The target is holo-[acyl-carrier-protein] synthase from Alphaproteobacteria, the enzyme that attaches a phosphopantetheine arm to acyl carrier protein. The site spans helices, strands and loops, and mixes nonpolar patches with acidic and basic side chains.

Target sequence: MNPVGLGFDLVDLERFRLLYGDSDPDTLCRVFTPHELEVTAAGADRWHRLAARWAVKEAVLKVLGGMQDGMSWTDIELRTAPDGSPSVKLHRGASAKAQSLGITSWLVSISHTDNTVGAVTIGAST

Starting antibody Fv: VH: QITLKESGPTLVKPTQTLTLTCTFSGFSLSEGYNGISWIRQPPGKALEWLALIYGLGFKYNNPSLKSRLTVTKDTSKNQVVLTMTNMDPVDTATYYCARRDENYSFDYWGQGTLVTVSS VL: DIQMTQSPSSLSTSVGDRVTITCRASQGIDNWLAWYQQKPGKAPKLLIYEANKLQSGVASRFSGSGSGTDFTFTISSLQPEDVATYFCQQADYNRSTFGQGTKLEIK

Folding the sequences together gives this model.
Amino acid sequence: MNPVGLGFDLVDLERFRLLYGDSDPDTLCRVFTPHELEVTAAGADRWHRLAARWAVKEAVLKVLGGMQDGMSWTDIELRTAPDGSPSVKLHRGASAKAQSLGITSWLVSISHTDNTVGAVTIGAST
Amino acid sequence: QITLKESGPTLVKPTQTLTLTCTFSGFSLSEGYNGISWIRQPPGKALEWLALIYGLGFKYNNPSLKSRLTVTKDTSKNQVVLTMTNMDPVDTATYYCARRDENYSFDYWGQGTLVTVSS
Amino acid sequence: DIQMTQSPSSLSTSVGDRVTITCRASQGIDNWLAWYQQKPGKAPKLLIYEANKLQSGVASRFSGSGSGTDFTFTISSLQPEDVATYFCQQADYNRSTFGQGTKLEIK
Repeated sequence: MNPVGLGFDLVDLERFRLLYGDSDPDTLCRVFTPHELEVTAAGADRWHRLAARWAVKEAVLKVLGGMQDGMSWTDIELRTAPDGSPSVKLHRGASAKAQSLGITSWLVSISHTDNTVGAVTIGAST
Repeated sequence: QITLKESGPTLVKPTQTLTLTCTFSGFSLSEGYNGISWIRQPPGKALEWLALIYGLGFKYNNPSLKSRLTVTKDTSKNQVVLTMTNMDPVDTATYYCARRDENYSFDYWGQGTLVTVSS
Repeated sequence: DIQMTQSPSSLSTSVGDRVTITCRASQGIDNWLAWYQQKPGKAPKLLIYEANKLQSGVASRFSGSGSGTDFTFTISSLQPEDVATYFCQQADYNRSTFGQGTKLEIK
């Protein structure tokens, strides 16, 4: 496994809630996939879990070299296994960009405090 | 244990509105990431995806048919309804409902219903 | 706006033969590809998801491979009950695109 790039992002939860806290479903769908919205809809920590997905999207985007034509935020999807381990799934333009960089796998780690969520990602080649 | 079944008219006249109901069991749309999709297949031709609805009500329609399609759900009845306006003979097809799983595949399908559009 | 090009359009071969069907995406789709079997008068049946993962209850003679743009579906030893049309599907969280299908027949 060879690292191709590393991305890191921090999300201020109060600012995130100000930006998206009163957003309608159509606005949230521009950022989050239906799967991401469906699995975070229940529970007291909704905004922590959405902010985690945002932090991952930003961190992956840094590895891919920024937002480019044909990409959208929904192209970068965070999944969580039953044991809580995070993984990244890419769609459409983000998948095409990762392929062009030789990235075949992603490592991701997420941590948070009461007020901050952080994510680190590594795009790697075989 | 997971089943889906399409119901509705099998003969429709041109310009009429088609309404099809998908009744399913063995899972609930209220349980996160399951979706129900409508897919049609003209006789002897390829599958064409029409529409998708998720448990929170997010909807996606095939852009080429966008203004003709409405998809709605009744989660308490385990039903999803497709409405397709201004039917034309070229819309003659077998109409399926299918479950969209977490891998964005269609893991369970109804048996399909043939809808014929003619005068 | 991804197009799926499937080949061949039809195939006639003998029981016991290895069958290979290909599917090409117009742009990279990672491993977001599924394969279906459809028998006459029946709904499609999911065989393979995520390019190479066998759906539960599907015989092990069916397999898939590939990533990115080029994908292959294989039947290692054709059985009489495998006479069907086979489709690939580009899987996405919103819309889906299907290949045109490959009719498989026995000589």

The prefixes H: and L: mark the antibody's heavy and light chains, and residues without a prefix belong to the target. Numbering runs sequentially along each chain. All structures and outcomes here are computed predictions, with no measured affinities behind them. Each round is compared with the current lead, initially the starting design.

Round 1. In CDR-H2, H:L56 rests against L37, E38 and A41, with a backbone hydrogen bond to E38, while H:F58 covers P25, C29, P34 and L37. What do H:L56->W and H:F58->Y do?

Prediction: The modelled interaction gets much weaker, and the starting design stays. No reliable pose emerges. This largely nonpolar patch may lack room for the indole or the added hydroxyl, but the swaps cannot be judged separately.

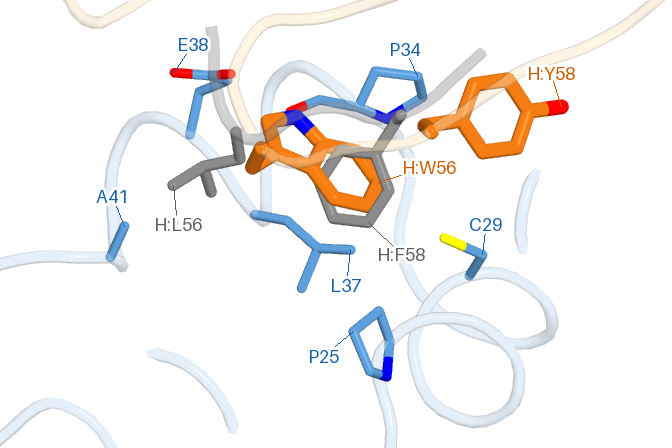
H:L56->W and H:F58->Y near P34, L37 and E38, with old side chains gray, new ones orange and target residues blue. These views use one predicted model apiece and draw its polar contacts as dashes; the discussion ignores those that don't recur across predictions.

Round 2. L:D30 in CDR-L1 hydrogen-bonds to S95 through its backbone. L:Y93 in CDR-L3 contacts T33, P34, T74 and H91 and hydrogen-bonds to T74. How do L:D30->M and L:Y93->W fare?

Prediction: The predicted effect is positive, and both swaps are kept. L:M30 trades the S95 bond for packing against L90. L:W93 keeps the tyrosine's neighbours, adds R92 and bonds to the T74 backbone, while L:Q27 gains a bond to the R92 backbone. Broader nonpolar contact probably helps, through either swap or both.

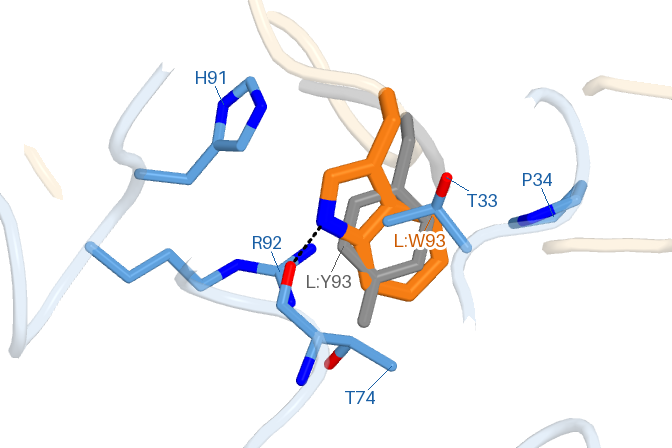
L:Y93->W among T33, P34, T74, H91 and R92.

Round 3. The backbone of H:E102 in CDR-H3 hydrogen-bonds to R79. What follows from shortening its side chain with H:E102->D?

Prediction: Predicted binding is essentially unchanged, so the lead keeps glutamate. Aspartate retains the backbone bond and adds a hydrogen bond to H35 and a salt bridge to R79. The cost of displacing water may offset these new polar contacts.

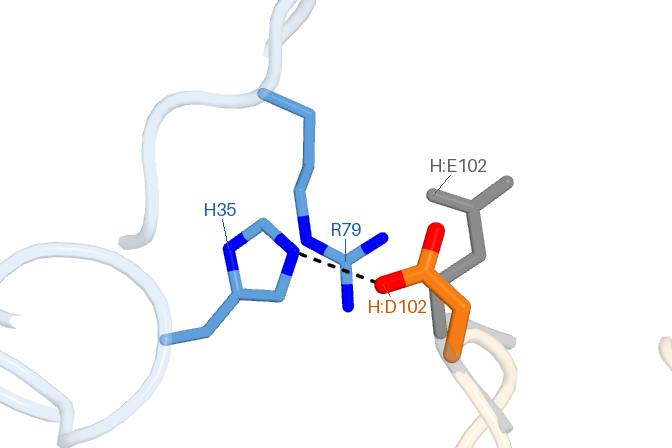
H:E102->D beside H35 and R79.

Round 4. In CDR-H1, H:E31 has no lasting target contact, and H:Y33 leans on H35. What happens with H:E31->T and H:Y33->G?

Prediction: The modelled interaction gets stronger, making this the current lead. H:T31 also lacks a steady partner, while H:G33 gives up H35 and forms a backbone hydrogen bond to E38. Glycine may let the loop approach E38, and removing an acid may ease repulsion. Neither swap can take sole credit.

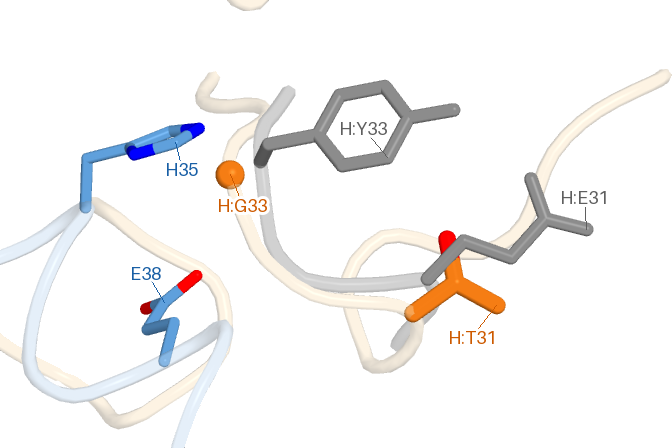
H:E31->T and H:Y33->G with H35 and E38.

Round 5. H:N34 in CDR-H1 only grazes E38. Does H:N34->R make a difference?

Prediction: Predicted binding is improved, and arginine is carried forward. It too hardly reaches E38. Elsewhere, H:E102 gains a hydrogen bond to H35, while H:Y104 loses its packing there. The contacts offer no clear explanation, though longer-range attraction to E38 or a shift in CDR-H3 could contribute.

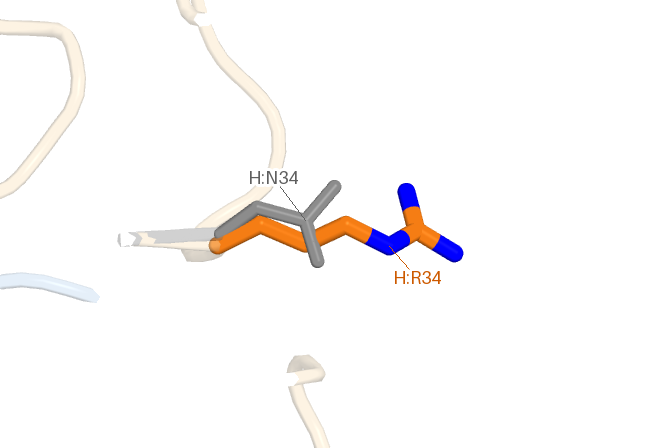
H:N34->R, with no target residue close enough to draw.

Round 6. H:G33 bonds to E38 through its backbone. What is the effect of H:G33->R?

Prediction: The predicted effect is strongly negative, and glycine stays. The antibody can no longer be placed with confidence. Size alone is an incomplete explanation, since tyrosine was accommodated earlier, but the present loop may depend on glycine's flexibility and close approach.

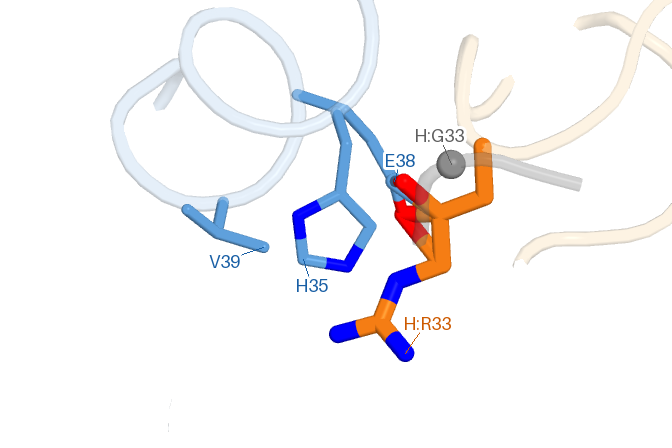
H:G33->R near H35, E38 and V39.

Round 7. H:E102 now hydrogen-bonds to H35, besides its backbone bond to R79. How does H:E102->D behave in this setting?

Prediction: The modelled interaction is about as strong as before, and the lead stands. Aspartate keeps the R79 bond but loses H35, suggesting that the H35 bond contributes little.

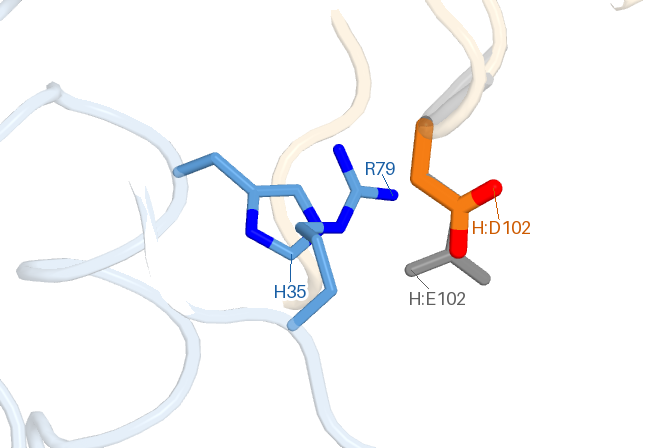
H:E102->D with H35 and R79.

Round 8. H:T31 makes only glancing contact with E38. What does H:T31->R bring?

Prediction: The predicted effect is roughly neutral, so threonine remains. Arginine lies against E38 without forming a salt bridge. Such contact may be too modest to repay the cost of ordering a long side chain.

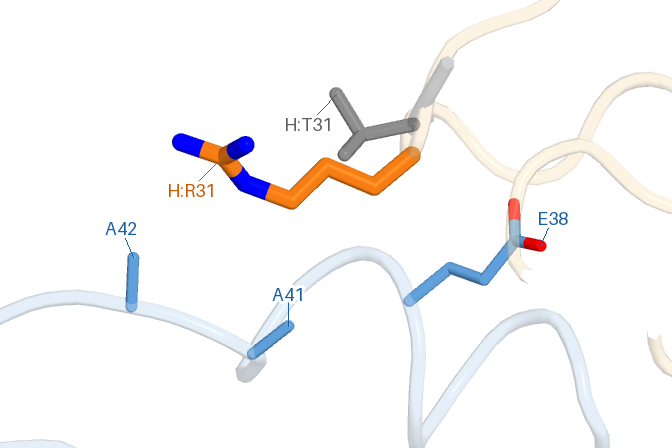
H:T31->R near E38, A41 and A42.

Round 9. H:Y104 in CDR-H3 hydrogen-bonds to E77 and R79 and packs against both, as well as H91. L:D92 in CDR-L3 forms a salt bridge with the target's R92. What comes of H:Y104->H with L:D92->R?

Prediction: Predicted binding is greatly reduced, and both swaps are dropped. There is no dependable pose to inspect. Histidine may fall short of the tyrosine's partners, and the new arginine would probably repel R92.

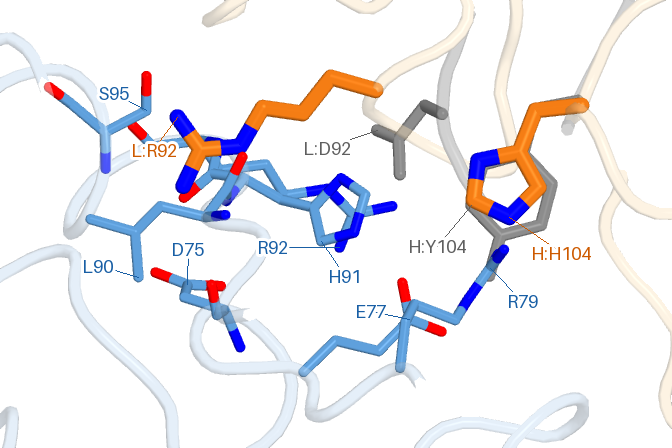
H:Y104->H and L:D92->R overlaid on the lead's pose, near E77, R79, H91 and R92.

Round 10. H:Y104 still engages E77, R79 and H91, and L:D92 pairs with R92. What if H:Y104->H comes with L:D92->G instead?

Prediction: The lead holds, as the modelled interaction again gets much weaker. The binding geometry is uncertain even without an added positive charge, so repulsion alone is unlikely to explain both rounds. Losing the tyrosine, the acid or both may be enough.

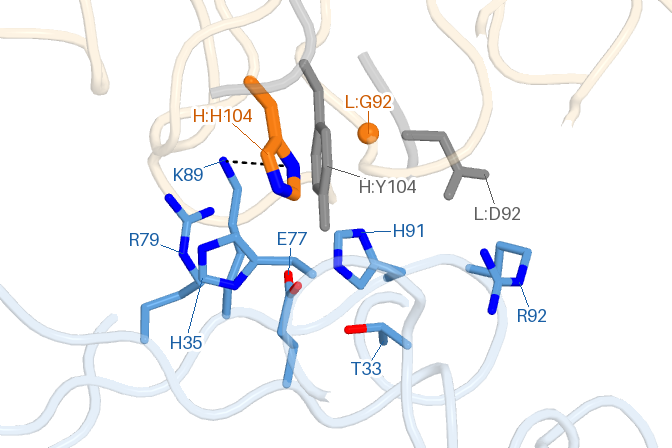
H:Y104->H and L:D92->G with E77, R79, H91 and R92.

Round 11. H:E102 bonds to H35 and R79, while L:D92 bridges to R92. How does replacing both acids, through H:E102->Q and L:D92->Y, turn out?

Prediction: A large negative effect is predicted, and neither swap is kept. No trustworthy pose results. Both acids lie near target arginines, so lost charge attraction is a plausible cause.

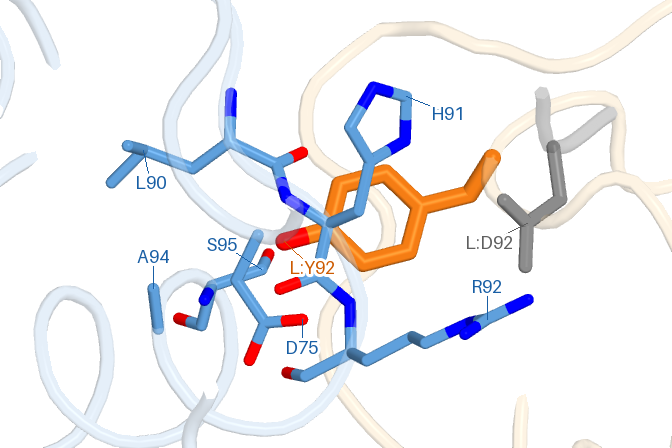
L:D92->Y overlaid on the lead's pose, near L90, H91 and R92.

Round 12. H:R34 just brushes E38, and H:E102 bonds to H35 and R79. What about H:R34->K with H:E102->Q?

Prediction: Predicted binding is sharply reduced, leaving the lead in place. Both new residues keep the old contacts, although H:Y104 stops packing against R79. That small change hardly explains the drop. Since aspartate is tolerated at H:102, negative charge there may matter, but the lysine could also be responsible.

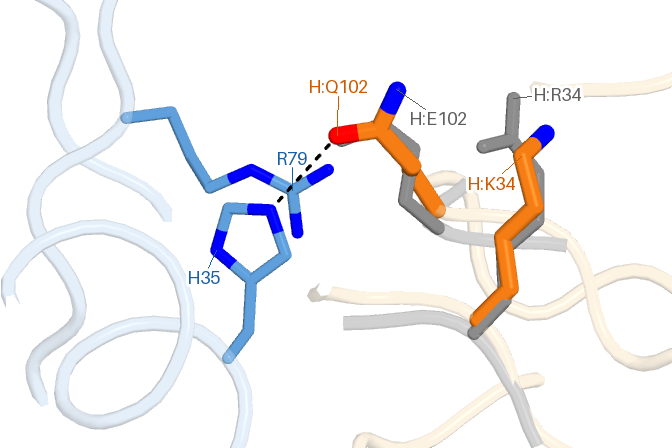
H:R34->K and H:E102->Q with H35 and R79.

Round 13. H:G33 has its backbone bond to E38, and H:Y54 in CDR-H2 sits against P34 and E38. Where do H:G33->K and H:Y54->F take the design?

Prediction: The modelled interaction gets far weaker, and the pair is set aside. H:K33 keeps the backbone bond and touches H35 and E38, while H:F54 retains only P34. H:G55 and H:L56 lose their backbone bonds to E38, and H:L56 also loses its packing there. A loosened hold on E38 likely outweighs the new contacts that L:D92 and L:N94 make with R92.

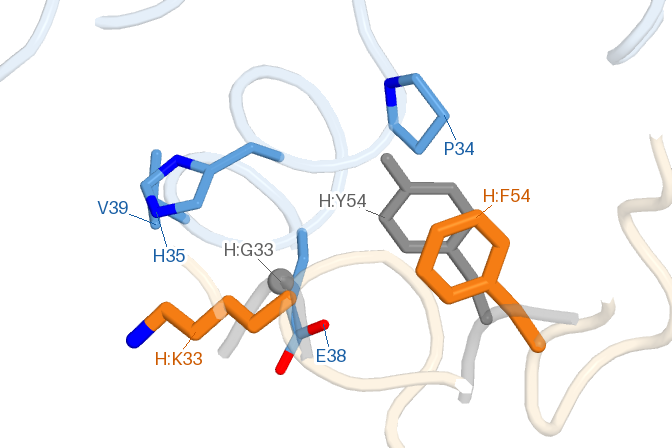
H:G33->K and H:Y54->F beside P34, H35, E38 and V39.

Round 14. With H:G33 bonded to E38 and L:D92 paired with R92, what results from H:G33->A and L:D92->Y?

Prediction: The predicted effect is heavily negative, so the lead is retained. The complex has no well-defined pose. A methyl group might disturb CDR-H1, or the missing salt bridge might account for the loss.

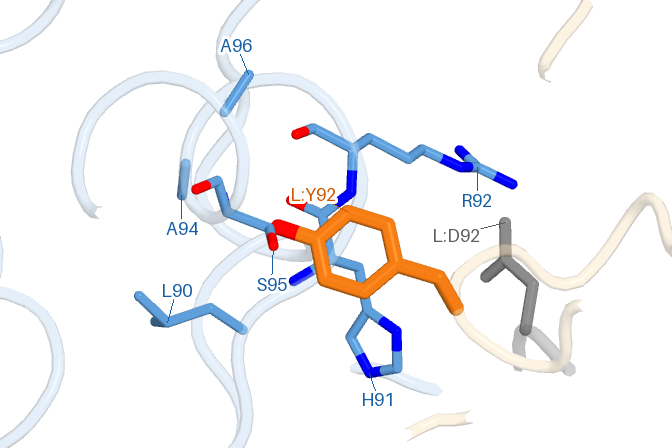
L:D92->Y overlaid on the lead's pose, near H91, R92 and S95.

Round 15. H:F58 covers C29, P34 and L37, and L:D92 has its salt bridge to R92. How do H:F58->M and L:D92->Q compare?

Prediction: Predicted binding is much reduced, and neither swap goes forward. Contacts cannot be assigned reliably. Methionine may cover the patch less well than a flat ring, and glutamine cannot supply the acid's charge.

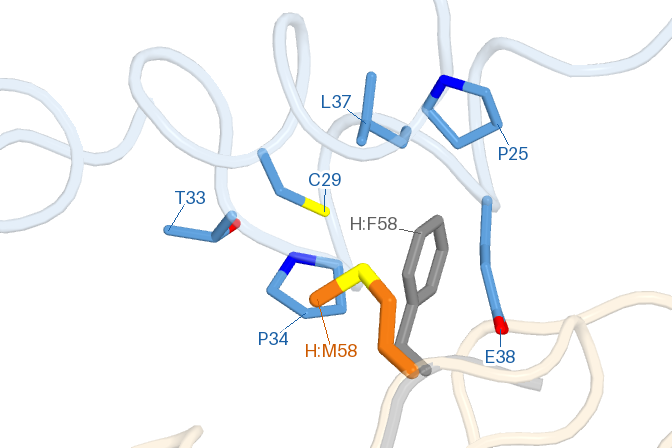
H:F58->M overlaid on the lead's pose, near C29, P34 and L37.

Round 16. H:L56 touches E38 and bonds to it through the backbone, while L:M30 lies along K89 and L90. What do H:L56->I and L:M30->I change?

Prediction: The modelled interaction gets much weaker, and the lead stays. No convincing pose is found. Isoleucine branches next to the backbone and might distort either loop, but the cause is unresolved.

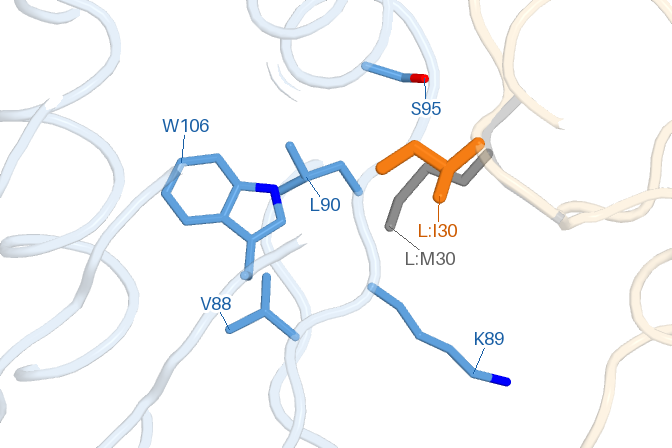
L:M30->I near V88, K89, L90, S95 and W106.

The best design overall is the lead from round 5, with predicted binding far better than that of the start. It carries H:E31->T, H:Y33->G, H:N34->R, L:D30->M and L:Y93->W.

Final sequence: VH: QITLKESGPTLVKPTQTLTLTCTFSGFSLSTGGRGISWIRQPPGKALEWLALIYGLGFKYNNPSLKSRLTVTKDTSKNQVVLTMTNMDPVDTATYYCARRDENYSFDYWGQGTLVTVSS VL: DIQMTQSPSSLSTSVGDRVTITCRASQGIMNWLAWYQQKPGKAPKLLIYEANKLQSGVASRFSGSGSGTDFTFTISSLQPEDVATYFCQQADWNRSTFGQGTKLEIK

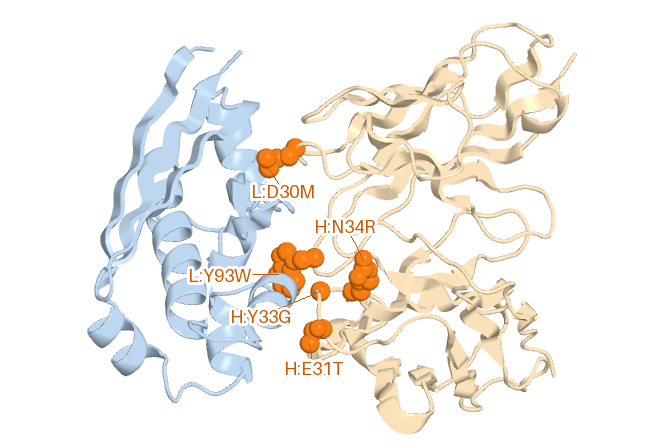
The whole final complex, with the target pale blue, the antibody pale orange and side chains that differ from the start as orange spheres.

On the target's helical side, the predictions favor surrounding E38 with backbone hydrogen bonds from H:G33, H:G55 and H:L56, while the rings of H:Y54, H:F58 and H:Y60 cover P34. Glycine is the preferred residue tried at H:33. Arginine is favored at H:34 despite scant direct contact, and H:31 accepts threonine or arginine.

Across the strands and adjoining loop, they favor tyrosine at H:104 against E77, R79 and H91, either acid at H:102, and aspartate at L:92 opposite the target's R92. Large nonpolar side chains complete the interface: L:M30 on K89 and L90, L:W32 on K89 and H91, and L:W93 reaching from P34 to R92.

The clearest swap to avoid is arginine at H:33, which sharply reduces predicted binding by itself. The other cautions come from paired swaps and are less certain individually. They argue against removing the acids at H:102 and L:92, replacing H:Y104, altering H:Y54, H:L56 or H:F58, and assuming that a similar side chain can stand in for H:R34 or L:M30.